The target is an S26 family signal peptidase from Bacillota.

Target sequence: MEPKIDLEKLLNNGAIIRIRPQGYSMYPLFIPGRDEALIQQVPIGYLQRNDVVLYRRAHSILVLHRIYAVTPAGFFMVGDNQSELEGPIQPEQIKGKLIAFIHNGKEISVDNILYQILSFLWLWLLPIRPFCFKLSAFLRKLKQNLFRF

Starting minibinder: QVVLELEEEVVRPDGEKYIRATLEDKNGNIITVYIPDPDAESAKELLELLLSDDDDDDDDDDDNIVYA

All the structures and outcomes here are computed by a prediction model, not measured, and real binding may differ.

We begin with L23Q+N64V in the binder. Its strand residue L23 rests against the target's I5, while N64, in its tail, hydrogen-bonds to the I5 backbone and touches the target's L7. The pair is predicted to be harmless but no gain, so we keep the starting design. Both new residues touch I5, and the hydrogen bond disappears, suggesting that it is dispensable.

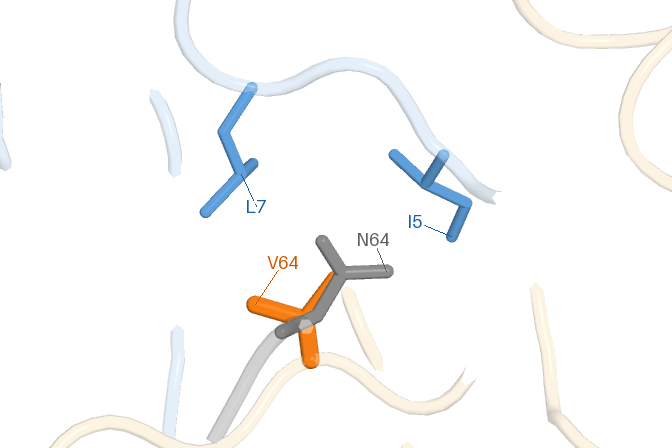
N64V beside target I5 and L7, with the old side chain gray, the new one orange and target residues blue. The close-ups each come from a single predicted structure, whose polar contacts are dashed; the discussion ignores those that don't recur across predictions.

Next comes D59R+N64Q. D59, in the binder's second helix, has no lasting contact, and N64 again starts against target I5 and L7. Predicted binding is about unchanged. R59 only grazes the target's K4, while Q64 lies along I5, D6 and L7 and bonds to the L7 backbone, perhaps trading one hydrogen bond for an equivalent.

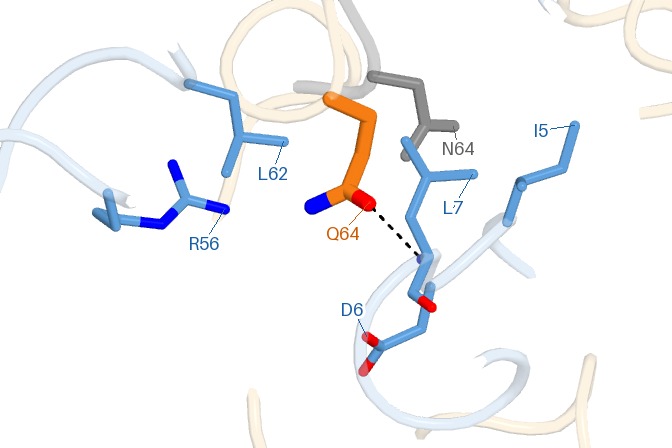
N64Q with target I5, D6 and L7.

Round three tries E24D+Y67F. The binder's E24 brushes target I5, and its tail residue Y67 lies against target Q22 and I61, making backbone hydrogen bonds with L62 and L64. This variant is less likely to bind, by the model. The new residues keep the same contacts, which leaves the loss unexplained.

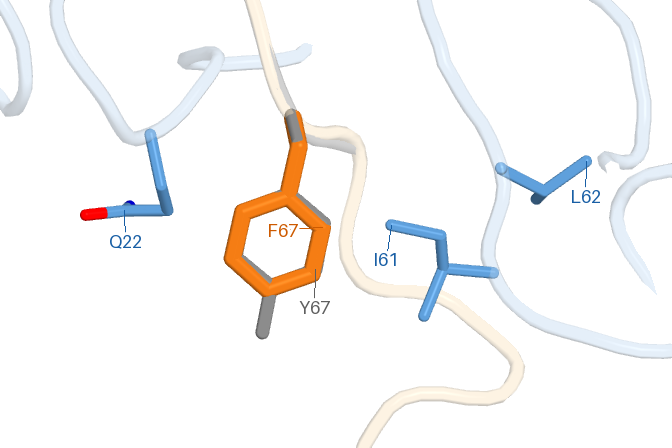
Y67F with target Q22, I61 and L62.

Now consider R12Q+I65M. R12, on the binder's second strand, forms a salt bridge with target E107, and I65 touches target Q22. Together the mutations are predicted to destabilize the complex greatly. M65 still reaches Q22, but the neutral Q12 loses hold of the target, making the missing charge pair the likelier cause.

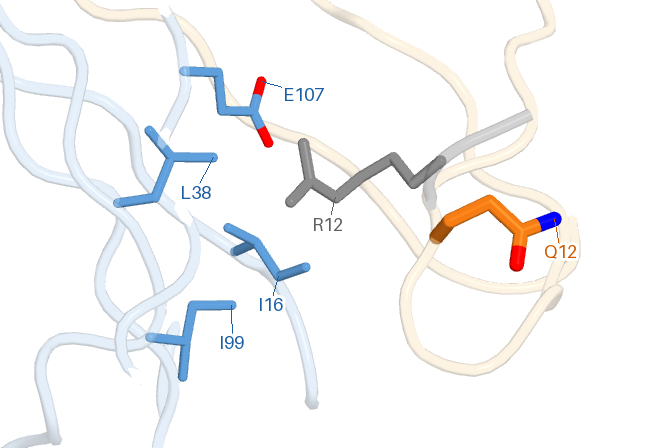
R12Q with target I16, L38, I99 and E107.

In P36Y+A68I, the proline ends the binder's fourth strand against target G14. The terminal alanine nestles among target P21, M26 and L64, its backbone bonded to Q22, Y24 and S25. The combination is expected to hurt. Y36 loses contact, and I68 reaches G23 and F30 but gives up the Y24 bond. Extra bulk may keep the tail from seating properly.

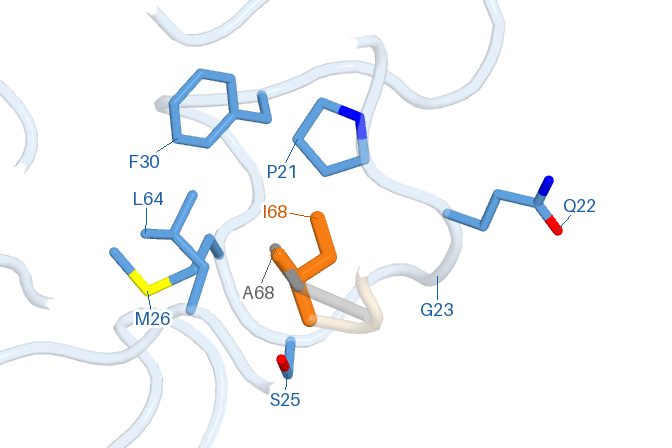
A68I with target P21, Q22, S25, M26, F30 and L64.

D53L+D57I replaces two binder aspartates that only skim the target's N-terminus, at P3 and M1 respectively. The predicted effect is neutral. L53 settles against target P3 and K4, while I57 finds no regular partner. That end of the target may be too mobile to reward added hydrophobic contact.

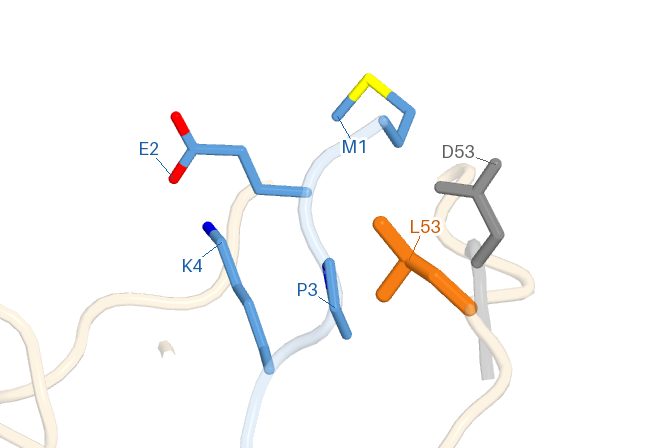
D53L with target M1, E2, P3 and K4.

With R12M+D54I, we change the salt-bridge partner of target E107 and a loop aspartate that grazes target M1 and K9. By the model, the result is far less likely to bind. I54 gains contact with target K4, I5 and D6, but M12 merely brushes I16 and L38. Both replacements of R12 remove its charge, which points again to the salt bridge.

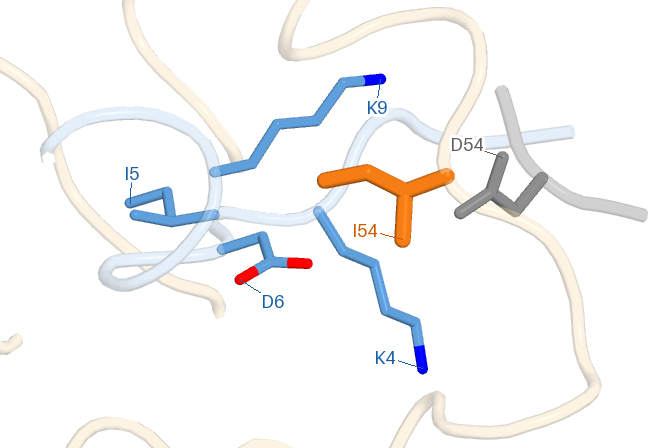
D54I with target K4, I5, D6 and K9.

Round eight is P36N+A68H, changing the proline against target G14 and the alanine among target P21, M26 and L64. It is predicted to be very harmful. The model cannot place the binder reliably, so we have no new contacts to interpret. Histidine may be too large for the alanine's niche, though losing the rigid proline could also matter.

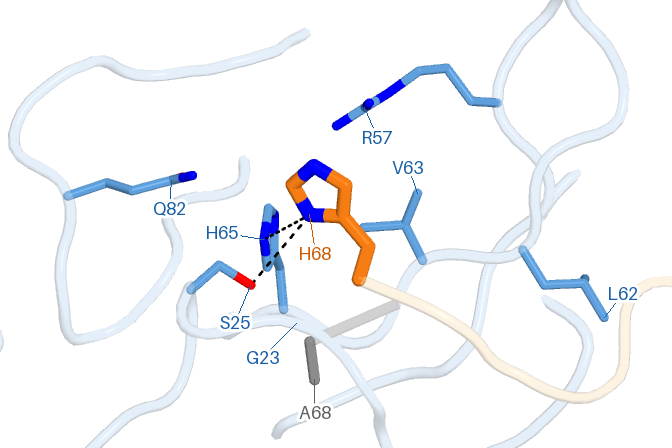
A68H with nearby target residues including G23, S25, V63 and H65.

What about N64I+A68V? N64 bonds to the target's I5 backbone and touches L7, and A68 holds the tail against the target's P21 to M26 loop. We can expect this pair to hurt. I64 touches I5 and L7, while V68 contacts more of the loop but, like isoleucine, loses the Y24 backbone bond. Since position 64 tolerated other replacements, the larger residue at 68 is the better suspect.

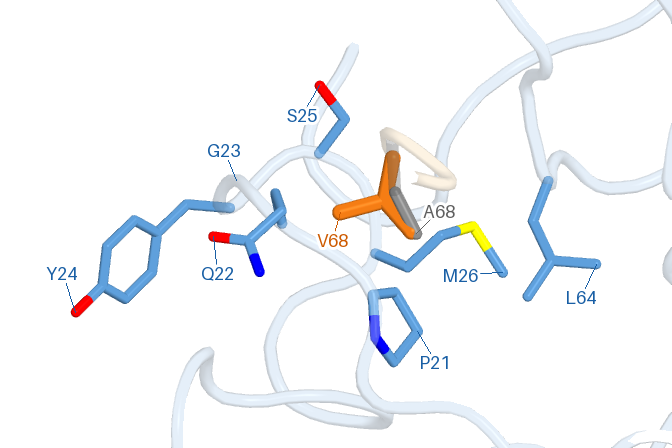
A68V with target P21 through M26 and L64.

Y18N+D63E alters a binder strand tyrosine lying against target I16 and a tail aspartate just within reach of target L62. The mutations are predicted to destabilize the complex. E63 gains a salt bridge with target K4 and a backbone hydrogen bond to R56, yet N18 no longer reaches I16. Uncovering that hydrophobic side chain may cost more than the polar contacts return.

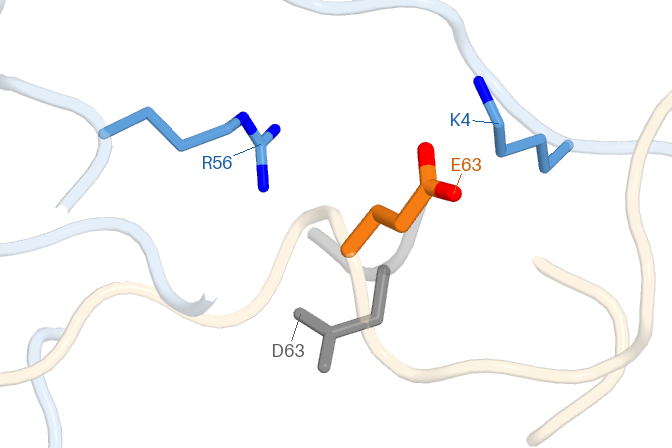
D63E with target K4 and R56.

We turn to V33F+Y34D, on the binder's fourth strand. V33 sits against target L10 and I17, while Y34 pairs with the target's I16 backbone, covers its side chain and hydrogen-bonds to R18. Binding becomes much less likely, by the model. F33 keeps the valine's partners, but D34 retains only the backbone pairing, and the binder's R20 ends up near the like-charged target R18. Losing the tyrosine's side-chain contacts is a plausible cause.

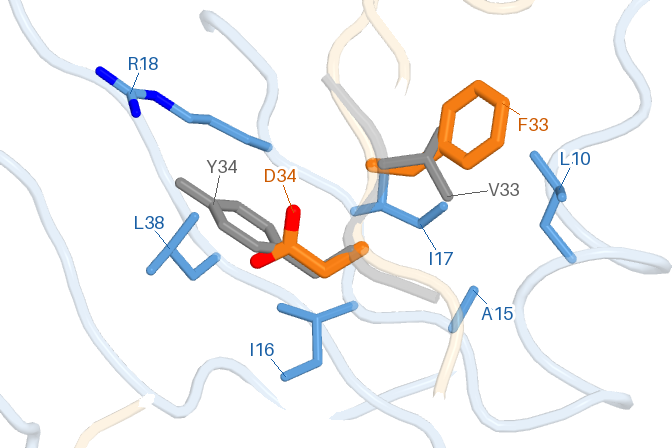
V33F+Y34D with target L10, I16, I17 and R18.

Round twelve combines Y34I+V66T. Y34 engages target I16 and R18, and V66 fits among target I19, L54 and L62 with a backbone bond to Q22. This is expected to hurt badly, and no trustworthy placement emerges. Isoleucine lacks the tyrosine's ring and hydroxyl, and threonine brings a polar group to a hydrophobic patch, so either could be responsible.

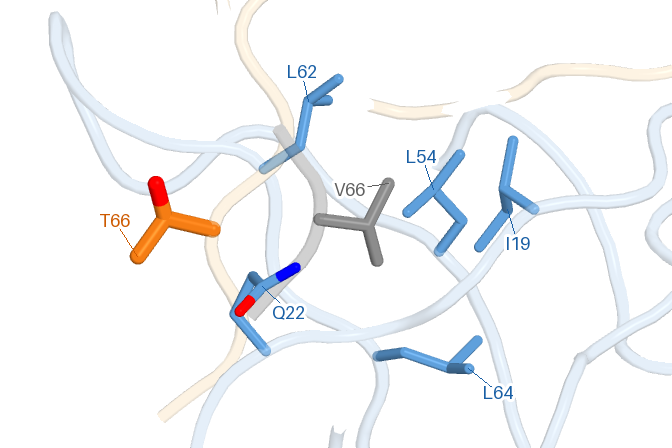
V66T, laid onto the earlier design's pose, with target I19, Q22, L54, L62 and L64.

In E24F+Y34V, the glutamate has only a glancing contact with target I5, and the tyrosine again starts against I16 and R18. The prediction is a severe destabilization, with the binder's position left uncertain. Every variant lacking Y34 has fared badly, suggesting that its side chain is needed, although it never changes alone.

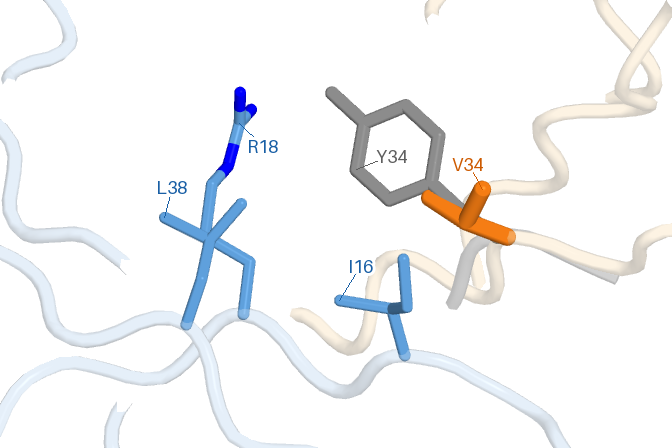
Y34V, laid onto the earlier design's pose, with target I16, R18 and L38.

Next is L23V+I65T, where the binder's leucine touches target I5 and its isoleucine touches target Q22. The pair is predicted to be helpful, and this becomes the best design so far. V23 and T65 keep those partners, while the binder's L50 leaves target L10 and N64 loses its I5 hydrogen bond. The contacts do not explain the gain, though valine generally suits strands and threonine may suit a polar neighbor.

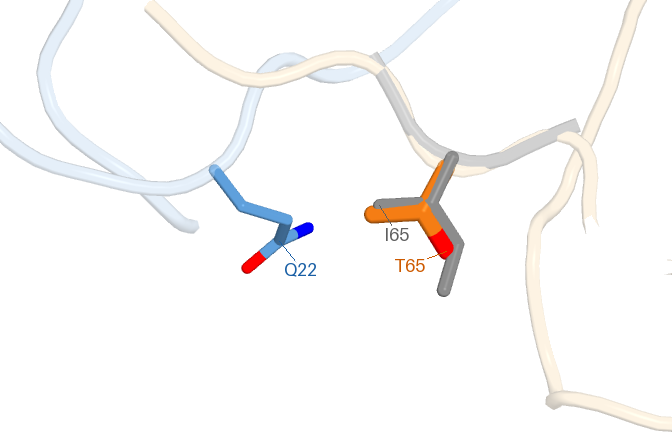
I65T beside target Q22.

To that design we add D25E+D63N. D25, on the binder's third strand, hardly reaches target I5, and D63 now has no persistent partner. These mutations are predicted to stabilize the complex, so we carry them forward too. E25 lies against I5, N63 lightly touches target R56 and L62, and the binder's D62 lets go of target K4. The glutamate's longer reach may help, as may removing a charge from a very acidic stretch.

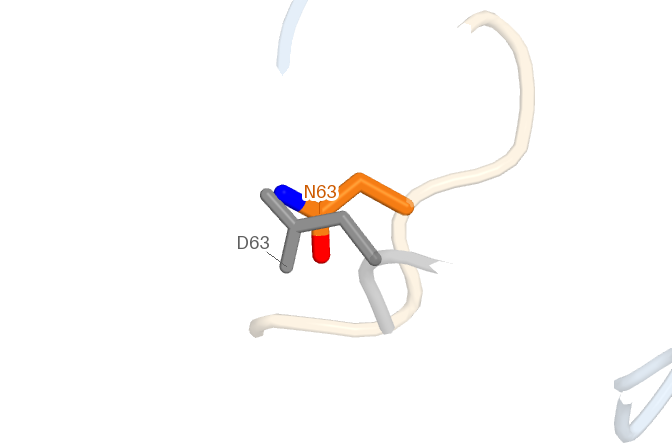
D63N, with no target residue close enough to be drawn.

Round sixteen tries I31V+D58Y. I31, on the binder's fourth strand, touches target L7 and I19, while D58, in the second helix, stays clear of the target. Against the best design so far, this one is far less likely to bind, by the model. Y58 finds no partner, and V31 keeps I19 but exchanges L7 for I5. The shorter side chain may leave a hydrophobic gap.

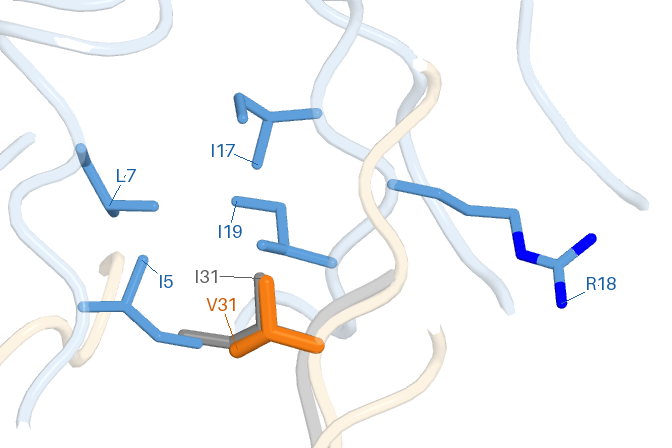
I31V with target I5, L7 and I17 through I19.

D58Y+D61Y changes two aspartates in that helix, neither in regular contact with the target. The double change is expected to hurt. Y58 does reach target M1, and Y61 meets R56, H59 and S60, with a backbone bond to R56. These added contacts offer no explanation for the decline.

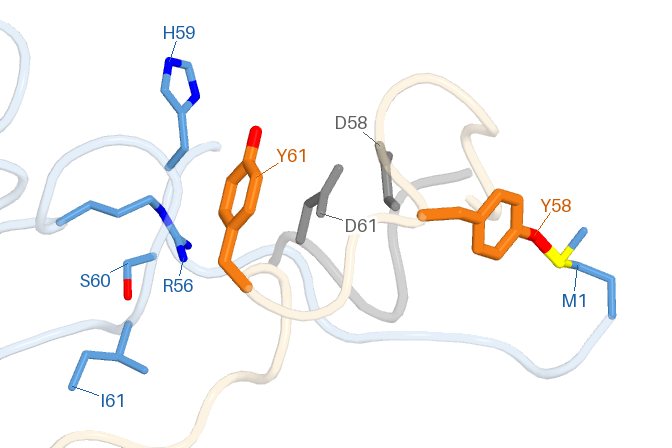
D58Y+D61Y, with the old binder laid onto the new pose, near target M1, R56, H59, S60 and I61.

In V2L+D58Y, both the first-strand valine and the helix aspartate start without a target partner. This pair is predicted to be harmful. Neither replacement engages the target, so the cause may lie within the binder itself.

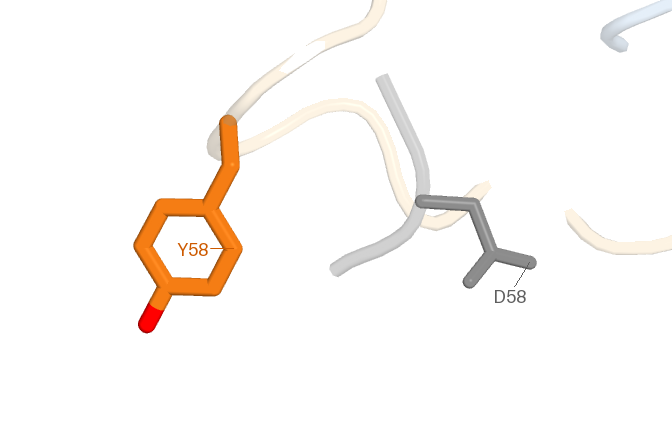
D58Y, with the old binder laid onto the new pose and no target residue close enough to be drawn.

Then we have I31V+D61Y, changing the isoleucine against target L7 and I19 and the unengaged aspartate at 61. The model expects it to hurt a great deal. Y61 touches target I61, and V31 again trades L7 for I5. Both I31V variants fare worse than the two tyrosines together, which implicates the shortened isoleucine.

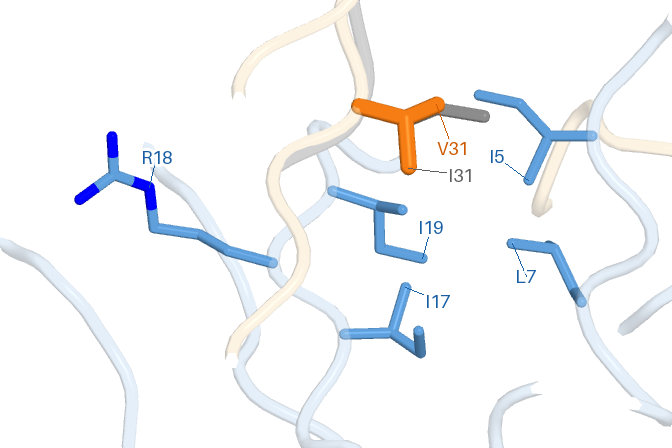
I31V with target I5, L7, I17, R18 and I19.

The best design overall comes from round fifteen. It carries L23V+D25E+D63N+I65T and is more likely to bind than the starting design, by the model, with a confidently predicted interface.

Final minibinder: QVVLELEEEVVRPDGEKYIRATVEEKNGNIITVYIPDPDAESAKELLELLLSDDDDDDDDDDNNTVYA

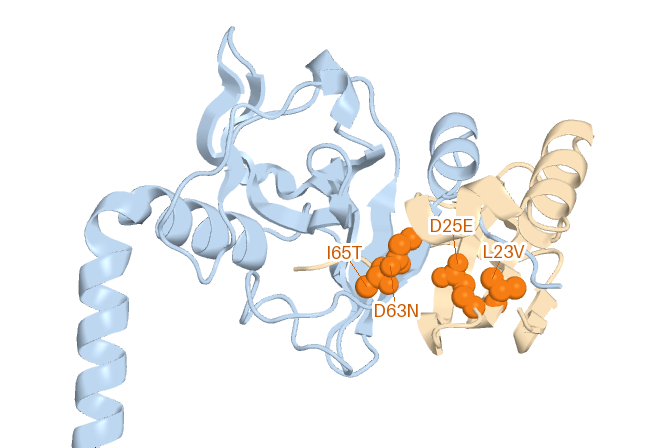
The final complex, with the target pale blue, the binder pale orange and the side chains that differ from the start as orange spheres.

So what does this target want? The predictions favor a binder strand, residues 31 to 34, paired with the target's I16 to R18. It offers isoleucine at 31 to L7 and I19, valine at 33 to L10 and I17, and tyrosine at 34 to I16 and R18. Nearby, they favor Y18 covering target I16, P36 against G14, and a positive R12 facing E107.

The binder's tail supplies the other anchor, with hydrophobic V66 among target I19, L54 and L62, Y67 bonded to the target's backbone, and a small alanine at 68. At the margins, the model prefers V23 and E25 against target I5, along with polar N63 and T65, and tolerates variety at 64.

Because mutations come in pairs, these individual preferences remain inferences. The predictions argue against neutralizing R12, shortening I31, replacing Y34, enlarging A68 or adding tyrosines to the acidic helix simply to gain contact.